The target is an amidohydrolase-related domain-containing protein from bacteria, and the sequence here may be only one domain of it. The binder is a nanobody, a single antibody domain that reaches its target mostly through three loops, CDR1, CDR2 and CDR3. Residues are numbered straight along each chain.

Target sequence: MWKTAGDLGLIIELHIGSEYAAEASELASKYSEFTVLVDHMSEAKYGSGPEYCDVIRMSELENVYMKLSGLNHYADDAPFFESVAPFSRWVADAFGADRVVWGSGDPAIVDVHLEHWSEADRAKVKGDNLQKLLKF

Starting nanobody: QVQLQESGGGLVQAGGSLRLSCAASGSISSIPLMGWYRQAPGKEREFVAAITRGGSAMYADSVKGRFTISRDNAKNTVYLQMNSLKPEDTAVYYCAVFSAGKTFTDYWGQGTQVTVSS

Folding the sequences together gives this model.
């Protein structure tokens, strides 16, 4: 009759600032059978050391995924937002290729920001990881 | 609990170099991030540098190009190579370990004094 929410592949998507990273981590620990997807690299204030640390700390939870998105919240150098690449690389390296997803827009941005990753690892970010998360 | 042992501070002339070390020991399950902060007299603590388990580093603008952070994951030790030191770098330098888990726990060393004379 029922499956647990984890058996059903439920995803909790959080649009939160990095000041809520500890609460998000507590949620993810409590609901370890769910996937917790955090939007926009947790809206960390660009140039803030403490907020960067909080984003990185979430990567220790295996059910937390990071959405590489919201780059226009960090800078205005469209279309590739290269000025954000150091931060996005730091976040992506912490979470690893299996737990980063692309938010939307031109996936060529992934190639610019994660140029140090293999093509296979970038493909995970561009769509393969989200495809796995959404399966029934 | 985590214990942090800092070393390598001291007095140095402007333009000189120092290398700080900090070893973490104790009940350590996961250390995603290690770093260095500093506090000059009468000022707030400020970020200097941090490094992830995978070796990716971030620096404060004021030290970029002069300081290099590194870590040895097998020893749970973080290093700060400080080159081209300026009097403005004079501060107590604190090692930090940012652990994850059920709750975020920050561990701080007692600090090591760095004094840069002109």

The starting nanobody sits on a surface built mainly from target helices. Its centre is greasy and aromatic, with C53, I56 and W90. Around that lie charged residues: R57, E60, D54 and D93. A small patch of A21, A22 and S25 sits to one side. CDR1 and CDR2 cover the W90 side, while CDR3 lies along R57.

No binding was measured here: the structures and the effects on affinity all come from computation.

## Step 1: positions 56 and 106

Problem: What happens with S to F at position 56 in CDR2, together with D to E at position 106 in CDR3?

Solution: The pair is predicted to strongly destabilize the complex, so the starting design remains the current lead. There, S56 hydrogen-bonds to target D93, and its backbone does the same with W90. D106 forms a salt bridge with R57. With both mutations, the model finds no placement it trusts, so there are no new contacts to read. Phenylalanine is much bulkier than serine and cannot replace its side-chain hydrogen bond, which may contribute. Glutamate keeps the negative charge but is longer, and the pair doesn't show which change matters more.

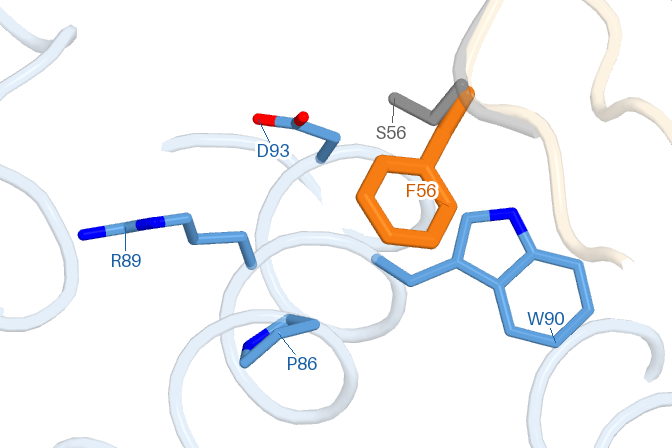
S to F at position 56, laid onto the earlier design's pose, with the old side chain in gray, the new one in orange and target residues P86, R89, W90 and D93 in blue. These views use one predicted model apiece and draw its polar contacts as dashes; only those that persist from model to model count as bonds in the text.

## Step 2: positions 33 and 104

Problem: Can the binder take L to F at position 33 in CDR1 and F to L at position 104 in CDR3?

Solution: Affinity is expected to fall sharply, and neither mutation is kept. In the current lead, L33 packs against target C53, I56 and W90, while F104 covers A21, A22, S25, D54 and R57. The variant again has no reliable predicted pose. Leucine is greasy like phenylalanine but has no aromatic ring, so it may cover the area around A21 and A22 less well. The effect of position 33 can't be separated here.

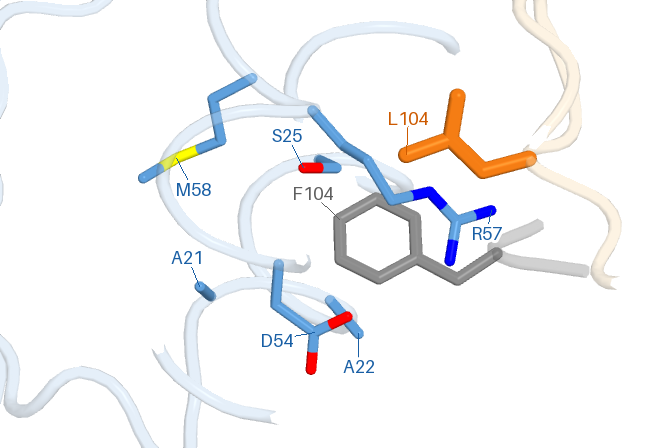
F to L at position 104, with target residues A21, A22, S25, D54, R57 and M58.

## Step 3: positions 32 and 54

Problem: What do P to F at position 32 in CDR1 and G to N at position 54 in CDR2 do together?

Solution: They are predicted to stabilize the complex by a large margin, and both carry forward into the new current lead. P32 touched only target E60, whereas F32 packs against I56, R57 and E60. N54, like the glycine before it, makes no steady contact. Elsewhere, L33 now reaches R57, Y37 reaches P50 and K102 reaches S29, while S56 loses its hydrogen bond to D93. The larger, greasy ring at position 32 is a plausible source of the gain, but the two mutations were not tested apart.

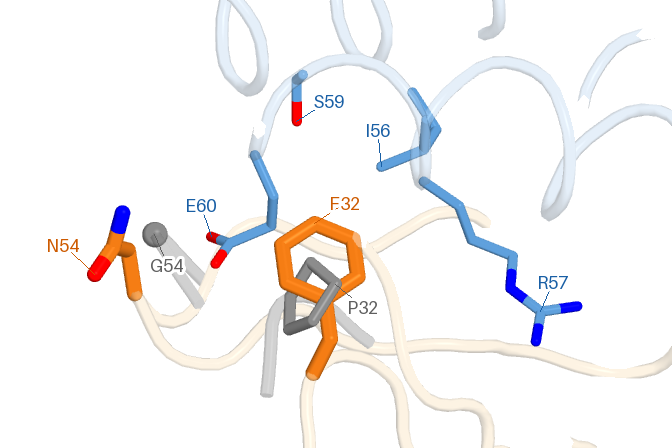
P to F at position 32 and G to N at position 54, with target residues I56, R57, S59 and E60.

## Step 4: positions 98 and 100

Problem: How does CDR3 respond to F to H at position 98 and A to K at position 100?

Solution: This pair is expected to reduce affinity greatly, and the current lead stands. H98 still packs against target C53 and R57, as F98 did. A100 touched both R57 and E60, but K100 keeps only E60. L33 also loses R57, and T52 loses W90. Lysine is positive, so it may sit poorly near the positive R57, although the nearby E60 should favor it. The contacts alone don't settle which mutation does the harm.

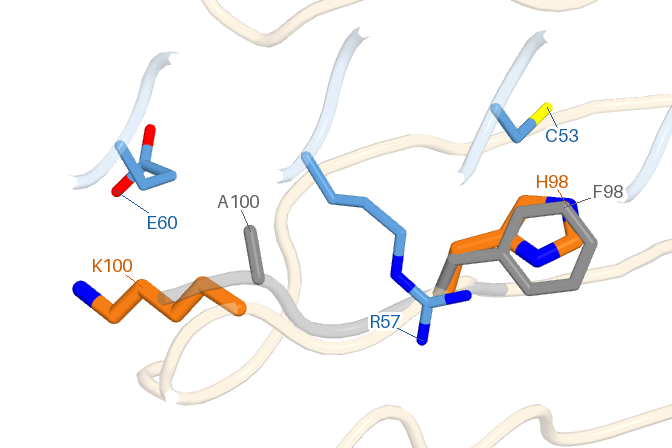
F to H at position 98 and A to K at position 100, with target residues C53, R57 and E60.

## Step 5: positions 98 and 101

Problem: F to H at position 98 returns, this time with G to R at position 101, also in CDR3. Does the new partner change the result?

Solution: It does: the pair is predicted to stabilize the complex, a plain improvement, and both mutations join the current lead. H98 keeps its packing on target C53 and R57 and adds a hydrogen bond to R57. G101 had only a backbone-to-backbone hydrogen bond with R57. R101 instead forms a salt bridge with E60, and its side chain also hydrogen-bonds to E60's backbone. In exchange, R53 loses its own salt bridge with E60, and Y37 and T52 lose contacts with P50 and W90. Opposite charges attract, so R101 likely helps, though H98 may share the credit.

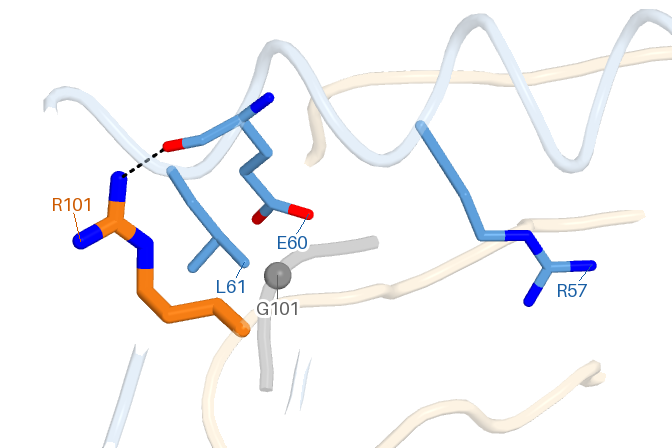
G to R at position 101, with target residues R57, E60 and L61.

## Step 6: position 99

Problem: Does S to I at position 99 in CDR3 matter?

Solution: Hardly at all: it is predicted to leave the stability of the complex about where it was, and the current lead keeps its serine. The backbone of residue 99 hydrogen-bonds to target R57 both before and after. The one listed loss is F32's contact with I56. Because the key contact comes from the backbone, the swap of side chain probably has little to disturb.

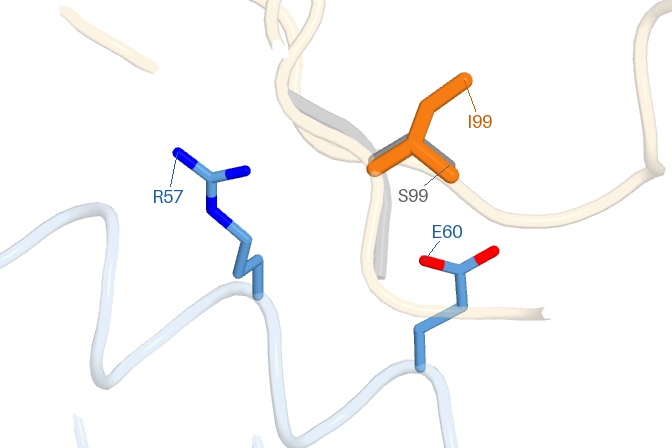
S to I at position 99, with target residues R57 and E60.

## Step 7: positions 104 and 105

Problem: Will CDR3 accept F to Y at position 104 and T to L at position 105?

Solution: The two mutations are predicted to destabilize the complex severely, and they are dropped. F104 packs against target A21, A22, D54 and R57, while Y104 holds on to only A22 and D54. T105 had a marginal contact with R57, and L105 has none that lasts. L33 and A100 also lose R57. Tyrosine keeps the ring but adds a polar hydroxyl, which may suit the alanines less well. L105 could contribute too.

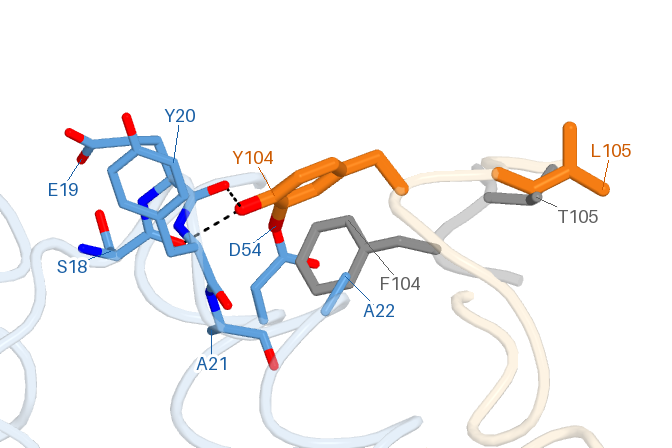
F to Y at position 104 and T to L at position 105, with the old binder laid onto the new pose and target residues S18, E19, Y20, A21, A22 and D54.

## Step 8: positions 33 and 99

Problem: What follows from L to Y at position 33 in CDR1 and S to D at position 99 in CDR3?

Solution: A large drop in affinity is expected, leaving the current lead in place. L33 packs against target C53, I56, R57 and W90, and the backbone of S99 hydrogen-bonds to R57. The model can't place the double variant with any confidence. Tyrosine is larger and more polar than leucine, which may not fit this greasy spot. A negative residue near R57 should be attractive in principle, so charge gives no easy explanation for the failure.

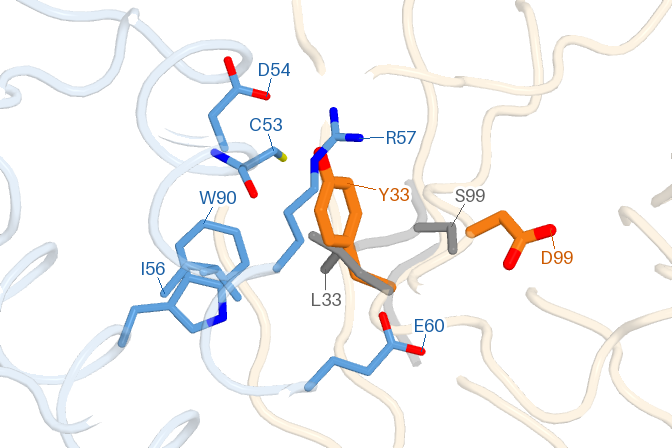
L to Y at position 33 and S to D at position 99, laid onto the earlier design's pose, with target residues C53, D54, I56, R57, E60 and W90.

## Step 9: position 52

Problem: T to I at position 52 in CDR2 trades a polar side chain for a greasy one. Is that useful?

Solution: Yes, it is expected to enhance affinity, again by a plain margin, and I52 becomes part of the current lead. T52 made only weak contact with target I56, W90 and A94. I52 packs firmly against W90, D93 and A94. S56 also regains its hydrogen bond to D93, while R101 loses its salt bridge with E60. Isoleucine's larger nonpolar surface probably suits W90 and A94 better, and here no second mutation blurs the result.

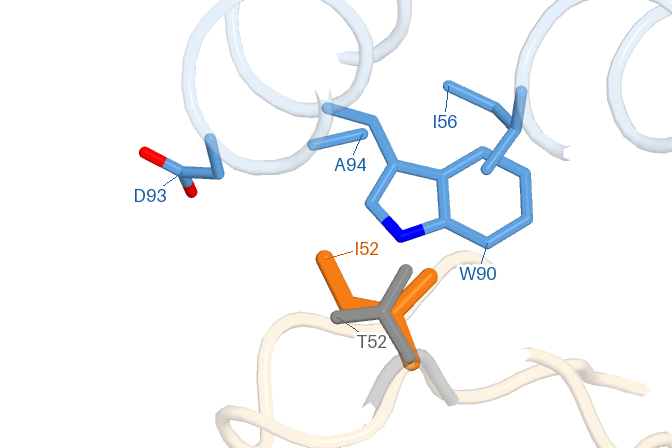
T to I at position 52, with target residues I56, W90, D93 and A94.

## Step 10: positions 99 and 106

Problem: What do S to L at position 99 and D to T at position 106, both in CDR3, do to the complex?

Solution: They are predicted to destabilize it heavily, and the current lead is unchanged. The backbone hydrogen bond from residue 99 to target R57 disappears, leaving L99 with a slight touch on E60. The salt bridge between D106 and R57 goes as well, and T106 makes no steady contact. T103 gains a backbone hydrogen bond to R57, but H98 loses C53. Threonine has no charge to pair with R57, which likely hurts, though L99 may add to the damage.

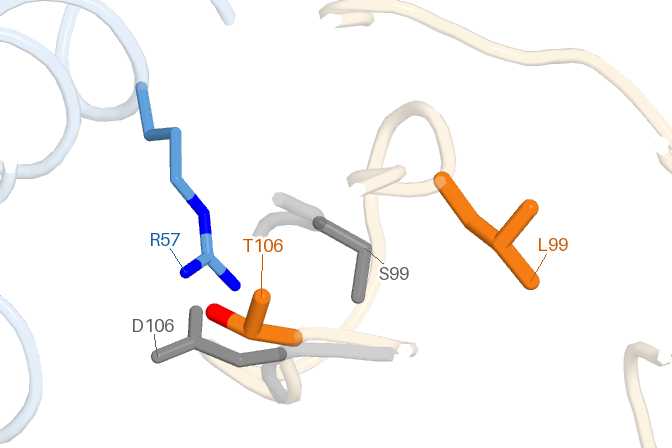
S to L at position 99 and D to T at position 106, with the old binder laid onto the new pose and target residue R57.

## Step 11: position 98

Problem: Can H to T at position 98 in CDR3 do the same job with a smaller side chain?

Solution: It is expected to reduce affinity by a wide margin, so H98 stays. The histidine packs against target C53 and R57, whereas T98 keeps only a hydrogen bond to R57. Nearby, S99 loses its backbone hydrogen bond to R57, A100 loses R57 and L33 loses I56. R53 regains a salt bridge with E60, without rescuing the design. Threonine is smaller and has no ring, so it probably covers too little surface.

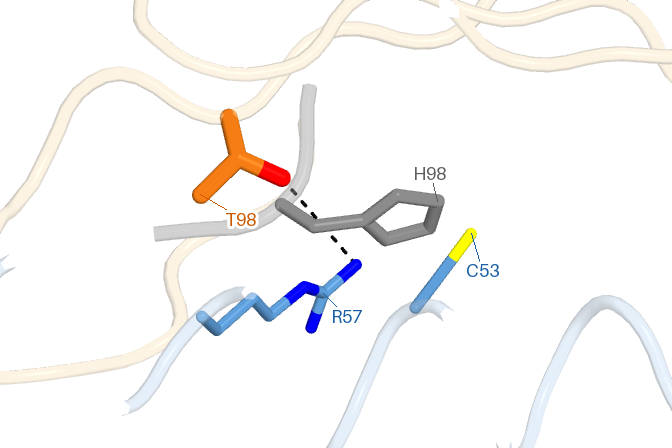
H to T at position 98, with target residues C53 and R57.

## Step 12: position 33

Problem: L to F at position 33 now comes alone. How does it fare?

Solution: Badly: the complex is predicted to be strongly destabilized, and L33 remains. Yet F33 touches the same target residues as L33 did: C53, I56, R57 and W90. The changes are among its neighbors, as F32 swaps I56 for S59, F47 loses P50 and I52 loses W90. The bulkier ring may push these neighbors out of place, but the contacts don't fully explain so large a drop.

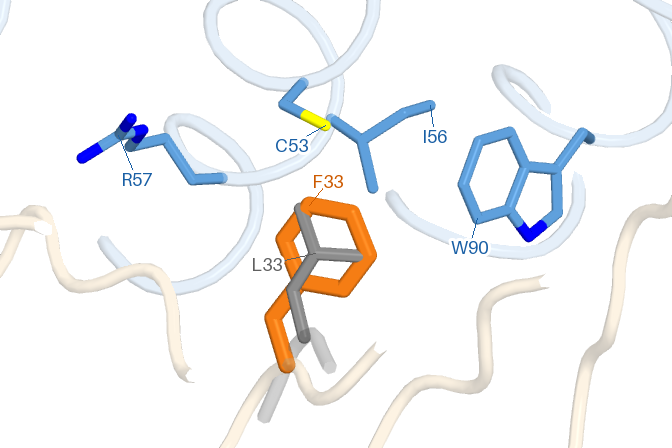
L to F at position 33, with target residues C53, I56, R57 and W90.

## Step 13: positions 52 and 104

Problem: What comes of I to M at position 52 in CDR2 with F to R at position 104 in CDR3?

Solution: Affinity is expected to drop steeply, and neither mutation is retained. M52 keeps target W90 and A94 but loses D93. R104 gains a salt bridge with D54, yet it loses its packing on A21 and sits close to R57, which is also positive. L33 loses I56 and R57 too. Repulsion between the two arginines may outweigh the new salt bridge, although M52's share is unknown.

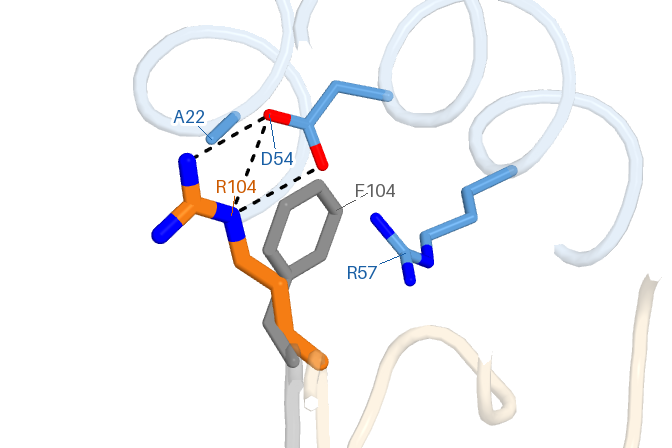
F to R at position 104, with the old binder laid onto the new pose and target residues A22, D54 and R57.

## Step 14: positions 32 and 58

Problem: How much does the binder depend on its side chains at positions 32 and 58? The test is F to A at position 32 in CDR1 and M to N at position 58 in CDR2.

Solution: A great deal, it seems, since the pair is predicted to destabilize the complex by a large margin. The current lead keeps both side chains. F32 packs against target I56, E60 and A94, while A32 reaches only E60. M58 covers Y52, P86, F87 and W90, but N58 keeps only W90. N54 also loses a hydrogen bond to the backbone of D93. Both replacements offer less greasy surface, a likely reason for the loss, but its split between them is unclear.

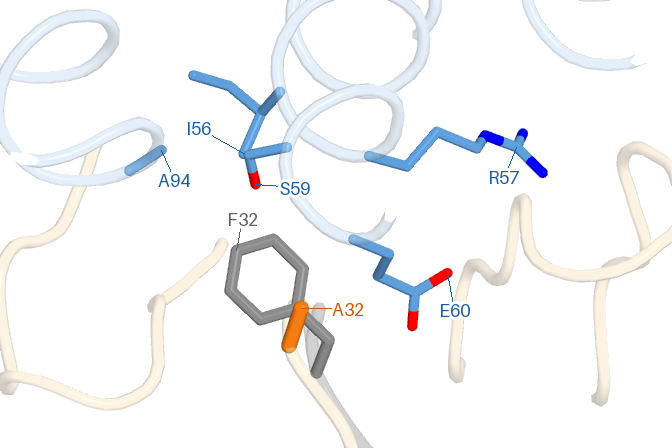
F to A at position 32, with target residues I56, R57, S59, E60 and A94.

## Step 15: positions 33 and 50

Problem: Could more polar side chains work near W90, with L to D at position 33 in CDR1 and A to S at position 50 in CDR2?

Solution: Not in this pair, which is expected to reduce affinity greatly and is set aside. L33 packs against target C53, I56, R57 and W90, and A50 packs against W90. Once both change, no dependable pose emerges. Aspartate puts a negative charge where leucine met mostly greasy surface, a probable cost even with R57 nearby. Serine's part remains open.

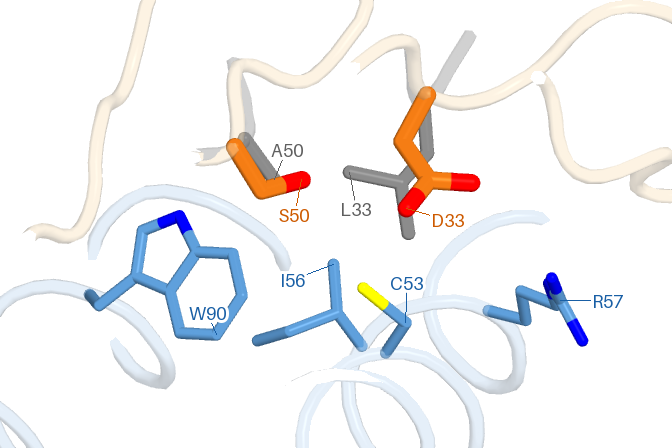
L to D at position 33 and A to S at position 50, with target residues C53, I56, R57 and W90.

## Step 16: positions 56 and 106

Problem: What if both positions lose their polar groups, with S to A at position 56 in CDR2 and D to I at position 106 in CDR3?

Solution: The complex is predicted to be far less stable, and the current lead holds. A56 keeps its backbone hydrogen bond to target W90 and its packing on D93, but the side-chain hydrogen bond to D93 is gone. I106 loses the salt bridge with R57 and retains only a faint contact. Isoleucine cannot offer R57 a negative charge, which probably matters, with the lost hydrogen bond a possible second cost.

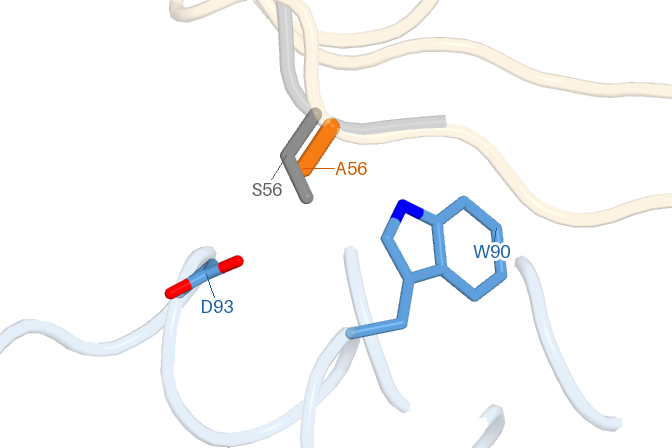
S to A at position 56, with target residues W90 and D93.

## The best design

The overall best is the lead from step 9. It carries F32, I52, N54, H98 and R101, and is predicted to bind far better than the starting nanobody. In its final pose, R101 forms a salt bridge with target E62 while its side chain hydrogen-bonds to E60's backbone.

Final nanobody: QVQLQESGGGLVQAGGSLRLSCAASGSISSIFLMGWYRQAPGKEREFVAAIIRNGSAMYADSVKGRFTISRDNAKNTVYLQMNSLKPEDTAVYYCAVHSARKTFTDYWGQGTQVTVSS

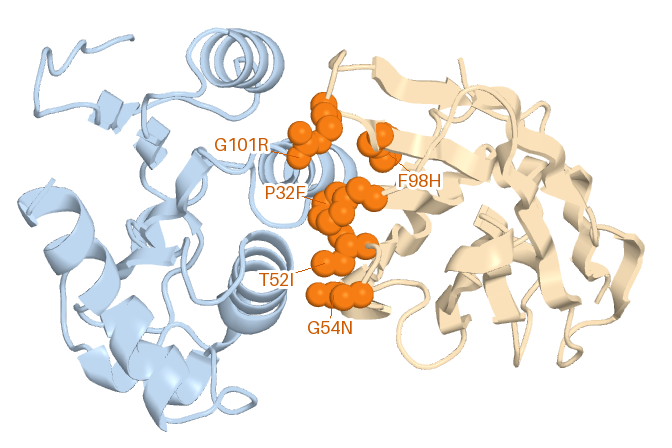
The whole final complex, with the target in pale blue, the binder in pale orange and the side chains that differ from the start as orange spheres.

## What this target wants from a binder

The predictions favor a greasy center. Around target I56, W90 and A94, they support leucine at position 33, isoleucine at 52 and a large aromatic at 32. Position 33 is strict: even phenylalanine alone is costly, and tyrosine and aspartate fail in pairs. M58 also appears useful, though it was tested only alongside a change at 32.

R57 is the anchor for CDR3. Aspartate at 106 pairs with it, and glutamate, threonine and isoleucine all fare badly there, each alongside another mutation. At 98, a ring that covers C53 and R57 is favored over threonine. Position 99 contributes mainly through its backbone and tolerates isoleucine.

Phenylalanine at 104 suits the patch around A21 and A22. Leucine, tyrosine and arginine there all belong to failed pairs. Near E60 and E62, a positive side chain at 101 looks helpful, though it arrived together with H98. Serine at 56 is the safer choice beside D93, again judged only from pairs.

What to avoid, then, is extra bulk or charge at 33, a small side chain at 98, and the loss of the negative charge at 106. A positive charge close to R57 is also a risk, as the pairs with K100 and R104 suggest.